A binder for this site on Prp, the bacterial ribosomal processing cysteine protease, faces a mixed chemical problem. A helix and the neighboring strands present hydrophobic side chains and stretches of backbone, with acidic residues scattered around them. The binder has to cover the greasy parts without stripping water from polar groups that it cannot partner.

Target sequence: MIRVNVFKDSDGNCRGIQLKGHAGYDDYGRDIICASVSALALNMANSVEQFTDDGFDGSVEEESGAFEFSFTGNISAESKLLMDSLILGLRNIAETYGEQYIKIRFEEV

Starting nanobody: QLQLVESGGGLVQAGGSMRLSCAASRNIGLYIMGWHRQAPGKQRELVAKIMDTGTDYADSVKGRFTISRDNTKNTVYLQMNSLKVEDTAVYYCAAVMLFDDRYYWGQGTQVTVSS

Predicted starting complex, target first:
């Protein structure tokens, strides 16, 4: 199971996201759910870097696929849209395959 | 935009050691960091790279050079030991985010190895 933690600030804006674990959809080492989640997360990070001046911290652990991302300052309208797009994609994956593979939680920070 | 600033280059005698540093303007945890070099009249070549899962080196520097990183300072290092005249080059810090092919480059630092 992939655990997705979305961290909301007091204004309701997504300030950060954390992905941990494996879906376990394919035990041969090719997991389409893990690949899809990683692609969406990294595309969001690349898009924030390329299209905005917003500051962020983040890390990815290549072997496990663990991903962390958080804004370190102001969050532009563009970054809000990119983060909402990521969350939409993750909800669609969770809805398609079920909570045994991916589960999304929201936390206030 | 990610900015990279190299330091630590200079003149060194063959057999000597030198440590290069690369300071990044933001957290480097999402990036593959590396060192490239360009000798006069040659193409830029990869020297070493570092990512979360490990390090990789050009054959010409294996056992002599060590790449390392300090995520708390957003800095990458290249420790160069047993330097040879053929190691003379401009050394560039480089960064690329995973799944991206767009490199960020520093301005370079000259390393000159004299016999």
């Amino acid at each position: 199971m992939i655990r997705v933690n979305v961290f909301k600030d007091s204004d309701g804006n997504c300030r950060g996201i954390q992905l941990k674990g494996h879906a376990g959809y394919d035990d041969y080492g090719r997991d389409i759910i893990c690949a899809s989640v990683s692609a969406l997360a990294l595309n969001m990070a690349n898009s924030v870097e390329q299209f905005t001046d917003d500051g962020f911290d983040g890390s990815v652990e290549e072997e496990s696929g663990a991903f962390e991302f958080s804004f370190t300052g102001n969050i532009s309208a563009e970054s809000k849209l990119l983060m909402d797009s990521l969350i939409l994609g993750l909800r669609n994956i969770a809805e398609t395959y079920g909570e045994q593979y991916i589960k999304i939680r929201f936390e206030e920070v | 935009q990610l900015q990279l600033v190299e330091s630590g280059g200079g003149l060194v005698q063959a057999g000597g050691s030198m440590r290069l540093s690369c300071a990044a303007s933001r957290n480097i945890g999402l990036y593959i960091m590396g060192w490239h070099r360009q000798a006069p009249g040659k193409q830029r070549e990869l020297v070493a790279k570092i990512m979360d899962t490990g390090t990789d080196y050009a054959d010409s520097v294996k056992g002599r050079f060590t790449i390392s990183r300090d995520n708390t300072k957003n800095t990458v290092y290249l420790q160069m030991n047993s330097l040879k005249v053929e190691d003379t080059a401009v050394y560039y810090c480089a960064a690329v985010m995973l799944f991206d092919d767009r490199y960020y480059w520093g301005q370079g630092t000259q390393v000159t190895v004299s016999s």

The structures here were modeled, and every binding outcome is a prediction drawn from them, not a measurement. Residues are numbered sequentially along each chain, not by an antibody scheme.

At the start, the binder's CDR1 loop lay along the target strand from F56 to V60, CDR2 reached target E61 and E62, and CDR3 covered the helix from L42 to Q50. Each step mutated the template, meaning the best design so far, and was compared with it.

## Step 1: G29→N

Binder G29, in CDR1, only grazed target G58, S59 and V60. With asparagine there, the design came out behind in the prediction.

The variant could not be placed reliably on the target, so its contacts were unknown. A side chain may fit poorly so close to the strand.

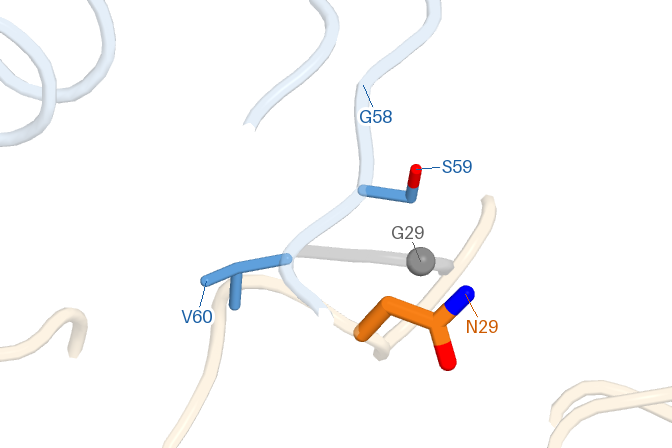
G29→N beside target G58, S59 and V60, with the old residue in gray, the new one in orange and the target's residues in blue. Only one of the repeated predictions is pictured each time, with dashes for its possible hydrogen bonds; only those that persist from model to model count as bonds in the text.

## Step 2: Y31→P + T53→V

Binder Y31 in CDR1 leaned on target E49, and T53 in CDR2 on target E62, each hydrogen bonding to its glutamate. The paired mutations were predicted to weaken binding.

No dependable model of the complex emerged. Both mutations removed a hydroxyl, and proline could also have distorted CDR1, but neither can be blamed alone.

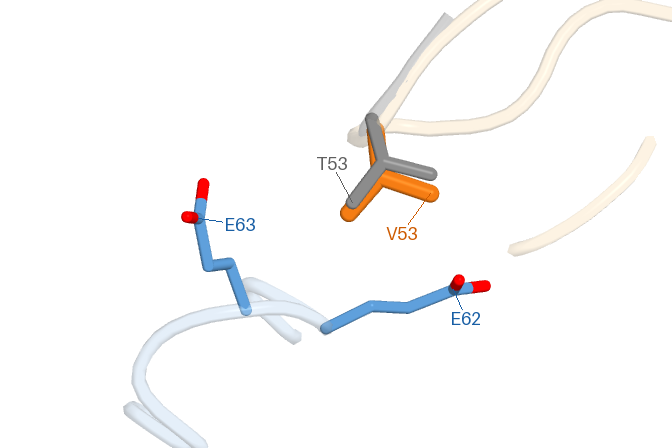
T53→V near target E62 and E63, with the variant overlaid on the template's pose.

## Step 3: L30→D

Binder L30, in CDR1, nestled against target F56, G58, S59, V60 and F67. The aspartate variant fell behind in the prediction.

Its placement was uncertain. Burying a carboxylate among phenylalanines and a valine would probably cost it water and offer little in return.

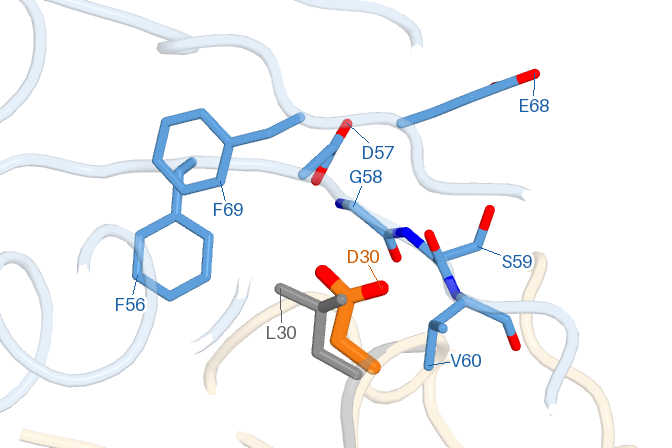
L30→D overlaid on the template's pose, with target F56 through V60, E68 and F69.

## Step 4: G54→S

Binder G54, in CDR2, had no consistent contact with the target. Serine was predicted to strengthen binding greatly, and this variant became the template.

S54 hydrogen bonded to target E62 through both backbone and side chain. Backbone hydrogen bonds also appeared from binder T53 to E62 and from binder F99 to target N46, and F99 reached target A39. Some packing was lost, between binder L30 and target F56 and V60, and between T53 and E62. The likely benefit was a cradle of hydrogen bond donors around the glutamate.

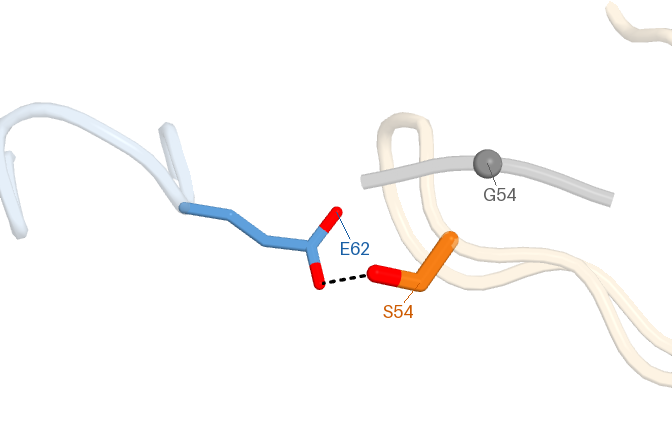
G54→S beside target E62.

## Step 5: F99→G

Binder F99, in CDR3, rested on target A39 and L42, its backbone hydrogen bonded to N46. Glycine came out ahead in the prediction and was carried forward.

G99 merely brushed L42 and N46, and binder L98 lost touch with L42. These contacts do not explain the gain, though removing the ring may have let the loop sit with less strain.

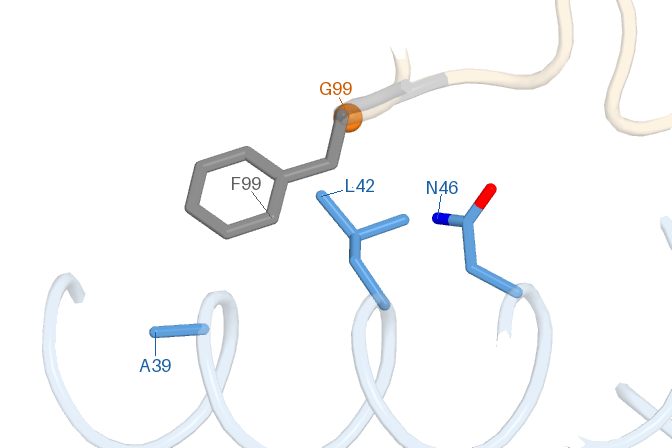
F99→G with target A39, L42 and N46.

## Step 6: D52→S

Binder D52, in CDR2, lay against target E62 and hydrogen bonded to its backbone, bringing like charges close. Serine left predicted binding about the same, so the template kept aspartate.

S52 hydrogen bonded to E62 through backbone and side chain. Relief from repulsion may have been offset by lost packing.

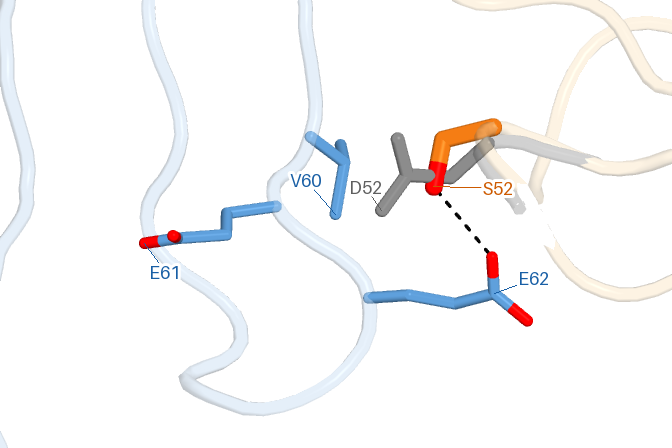
D52→S with target V60, E61 and E62.

## Step 7: L98→I

Binder L98, in CDR3, touched target V60 and made a backbone hydrogen bond to N46. Isoleucine finished level in the prediction and was not adopted.

I98 kept those contacts and added target L42, while binder L30 regained target F56. The two equally sized hydrophobic side chains apparently served equally well.

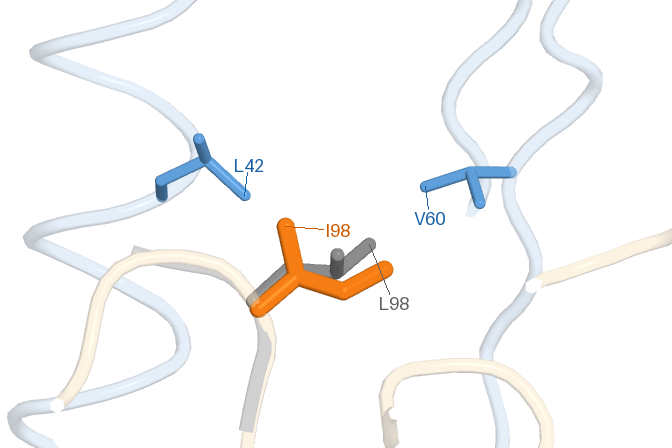
L98→I with target L42 and V60.

## Step 8: G29→Q

Binder G29 still skimmed target G58, S59 and V60. Glutamine was predicted to weaken binding sharply.

Q29 pressed on S59. Binder R26 gained a salt bridge to target E49 and L98 regained target L42, but binder N27 lost its hydrogen bond to the G58 backbone. Target E62 also lost its contact with binder M51 and its bond to the S54 backbone. The added bulk plausibly pushed CDR1 out of position along the strand.

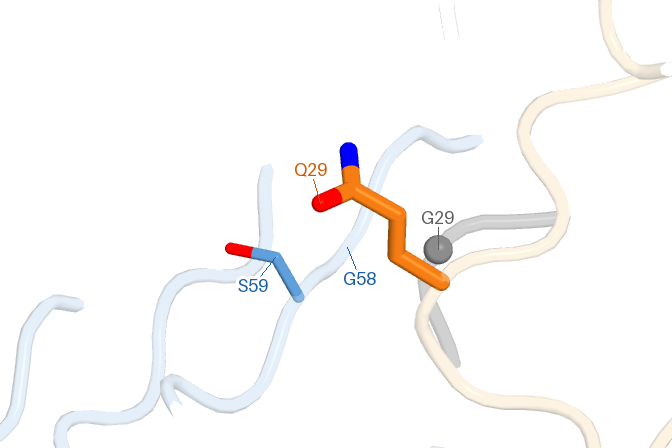
G29→Q beside target G58 and S59.

## Step 9: T53→R

Binder T53 hydrogen bonded to target E62 through its backbone and hydroxyl. Arginine made little difference to predicted binding, and threonine stayed.

R53 kept only the backbone bond and formed no salt bridge despite the nearby acid. This suggests that the backbone mattered more here than the side chain.

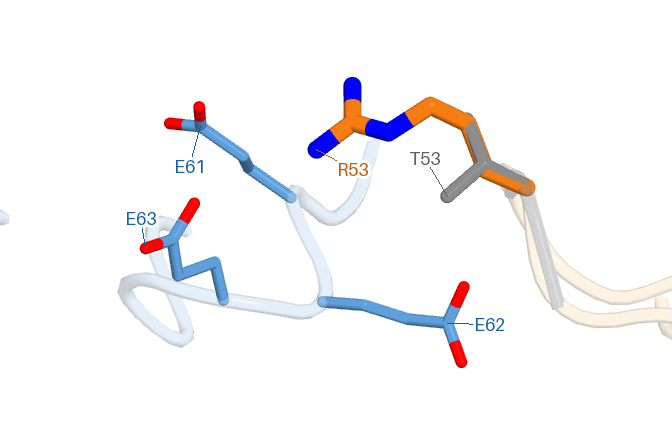
T53→R with target E61, E62 and E63.

## Step 10: L30→F

In this template, binder L30 sat against target G58, S59 and F67. Phenylalanine came out far behind in the prediction.

F30 kept those neighbors and also reached target A45, F56, V60 and F69, while binder Y104 lost its packing against target E49. Touching more need not mean fitting better: the ring may have been too large, wedging other parts of the interface apart.

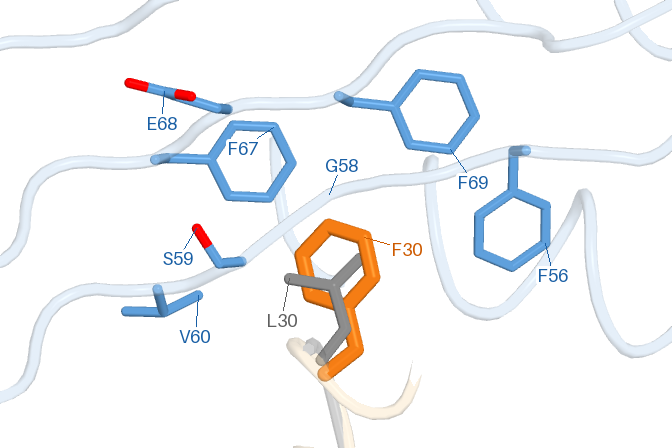
L30→F among target F56, G58, S59, V60, F67, E68 and F69.

## Step 11: G99→T

Binder G99 made only glancing contact with target L42 and N46. Threonine was predicted to weaken binding.

T99 hydrogen bonded to N46, and binder L98 recovered L42, so the contacts offered no clear cause. With both threonine and phenylalanine trailing glycine, the loop may have favored glycine's small size or backbone freedom.

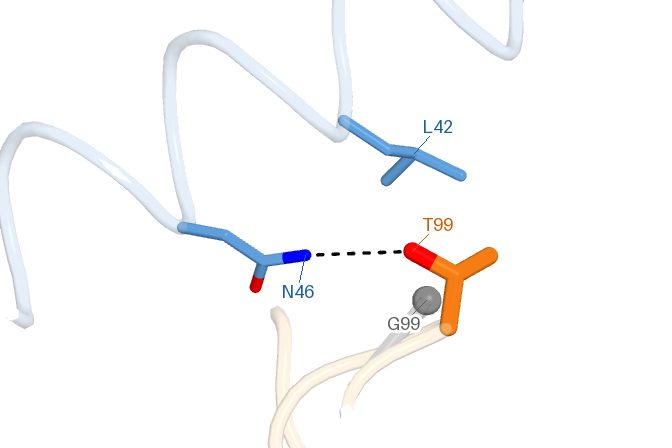
G99→T with target L42 and N46.

## Step 12: G29→N

Asparagine again replaced binder G29, which lightly touched target G58, S59 and V60, this time in the template carrying S54 and G99. The prediction put it far behind.

N29 leaned on S59 and binder Y31 gained packing against target E49, but binder N27 lost its hydrogen bond to the G58 backbone. The same bond had gone with glutamine, supporting the idea that a side chain here displaces the loop.

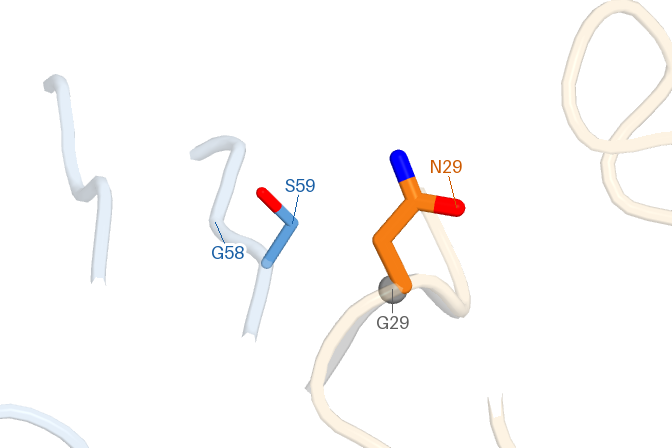
G29→N beside target G58 and S59.

## Step 13: Y31→W + M51→F

Binder Y31 hydrogen bonded to target E49, while M51, in CDR2, touched target E62. Together, the mutations came out behind in the prediction.

W31 lay against E49 without the hydrogen bond, and F51 met target V60 instead of E62. Binder R26 left target F56 for a salt bridge with E49, and L98 regained target L42. Binder D100 lost its bond to target Q50, and Y104 its packing against E49. Either larger side chain could have driven this rearrangement.

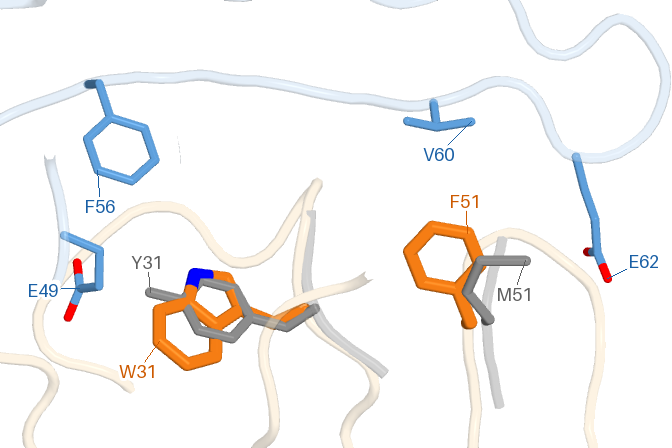
Y31→W + M51→F with target E49, F56, V60 and E62.

## Step 14: R26→Y

Binder R26, in CDR1, lay against target F56. Tyrosine was predicted to weaken binding substantially.

With no trustworthy placement for the variant, the cause remained unclear. A rigid ring may have been unable to follow the path of arginine's flexible chain, and the lost positive charge may have suited this acidic surface.

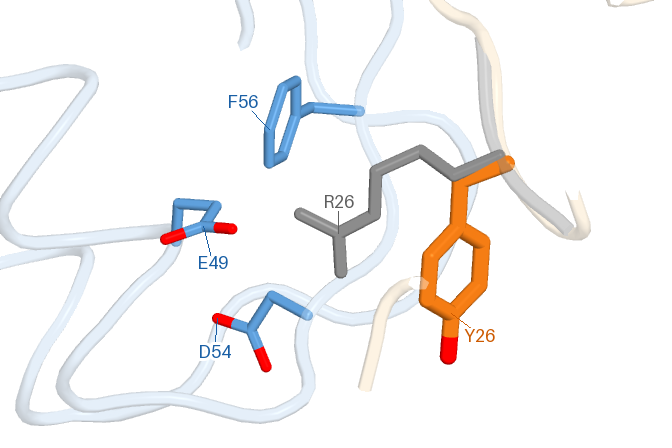
R26→Y overlaid on the template's pose, near target E49, D54 and F56.

## Step 15: Y31→W

Binder Y31, hydrogen bonded to target E49, was now mutated alone. Tryptophan came out behind in the prediction.

W31 touched E49 without bonding to it. As in step 13, binder R26 traded target F56 for E49, D100 let go of target Q50, and Y104 lost its packing against E49, so those shifts did not require F51. A new backbone bond from binder G99 to target N46 apparently did not compensate.

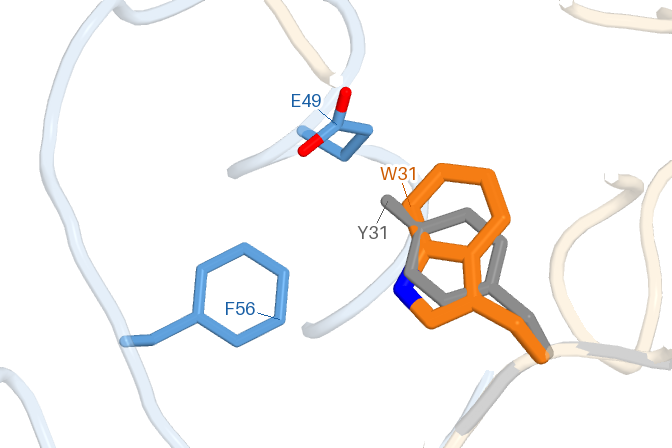
Y31→W with target E49 and F56.

## Step 16: M51→L + D100→G

Binder M51 contacted target E62, and D100, in CDR3, hydrogen bonded to target Q50. The pair was predicted to strengthen binding, and both mutations entered the template.

L51 touched target V60 as well as E62, while G100 just grazed N46. Binder Y31 settled against target E49, and L98 against L42. Better hydrophobic packing, a more flexible CDR3 or less negative charge near E49 could each have helped, but neither mutation was tested alone.

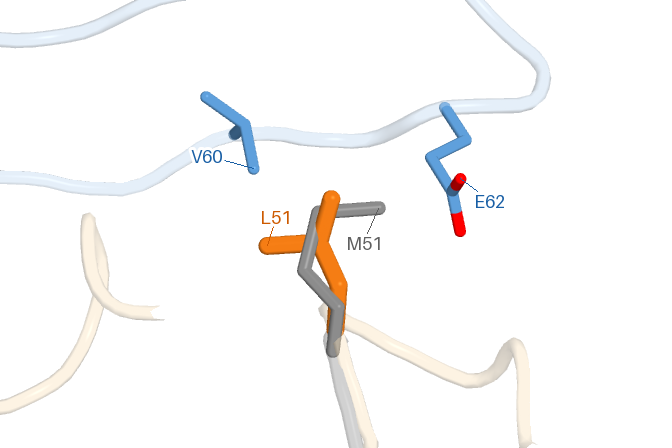
M51→L with target V60 and E62.

## Step 17: Y31→W

In the updated template, binder Y31 both rested on target E49 and hydrogen bonded to it. Tryptophan came out about even in the prediction, and tyrosine was retained.

W31 kept the packing without the bond, and binder D52 gained contact with target V60. The surrounding losses of step 15 did not recur, which suggests that tryptophan's cost depended on its neighbors.

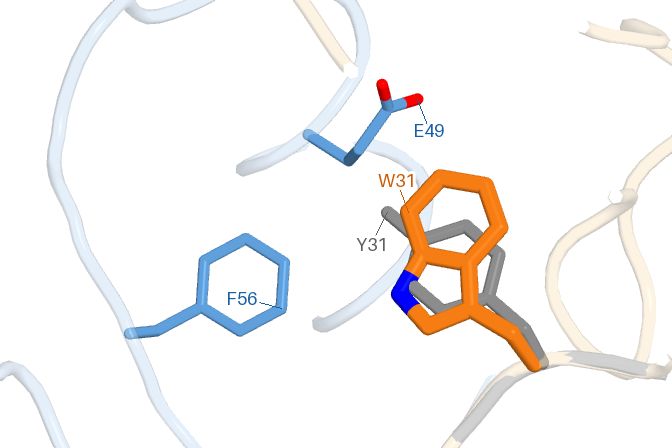
Y31→W beside target E49 and F56.

## The resulting design

The best design overall came from step 16. It carried M51→L + G54→S + F99→G + D100→G and came out far ahead of the start in the prediction, with a confidently modeled interface.

Final sequence: QLQLVESGGGLVQAGGSMRLSCAASRNIGLYIMGWHRQAPGKQRELVAKILDTSTDYADSVKGRFTISRDNTKNTVYLQMNSLKVEDTAVYYCAAVMLGGDRYYWGQGTQVTVSS

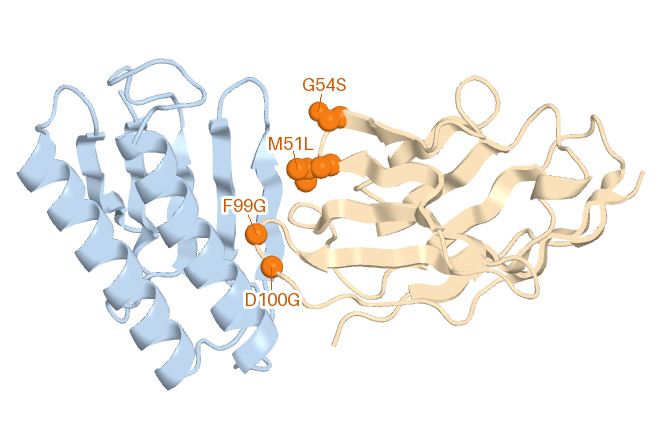
The whole final complex, with the target in pale blue, the binder in pale orange and the side chains that differ from the start as orange spheres.

## What this target wants

Along the target strand, the predictions favored a close-fitting CDR1: R26 against target F56, N27 bonded to the G58 backbone, glycine at 29 and a medium-sized hydrophobe, leucine, at 30. Around target E62, they favored hydrogen bond donors from CDR2, above all serine at 54, while binder positions 52 and 53 tolerated serine and arginine respectively.

Over the helix, the favored design used hydrophobic M97 and L98, with Y31 and Y104 bonding to target E49 and R102 resting on Q50, although positions 97, 102 and 104 were never varied. Glycine was preferred at binder position 99, and L51 with G100 was favored as a pair.

The predictions argued against amide side chains at binder position 29, aspartate or phenylalanine at 30, tyrosine at 26, larger residues at 99, and P31 combined with V53. Tryptophan at 31 was neutral at best. Overall, they favored compact side chains and well-placed partners for the target's glutamates over added bulk, even when that bulk touched more of the target.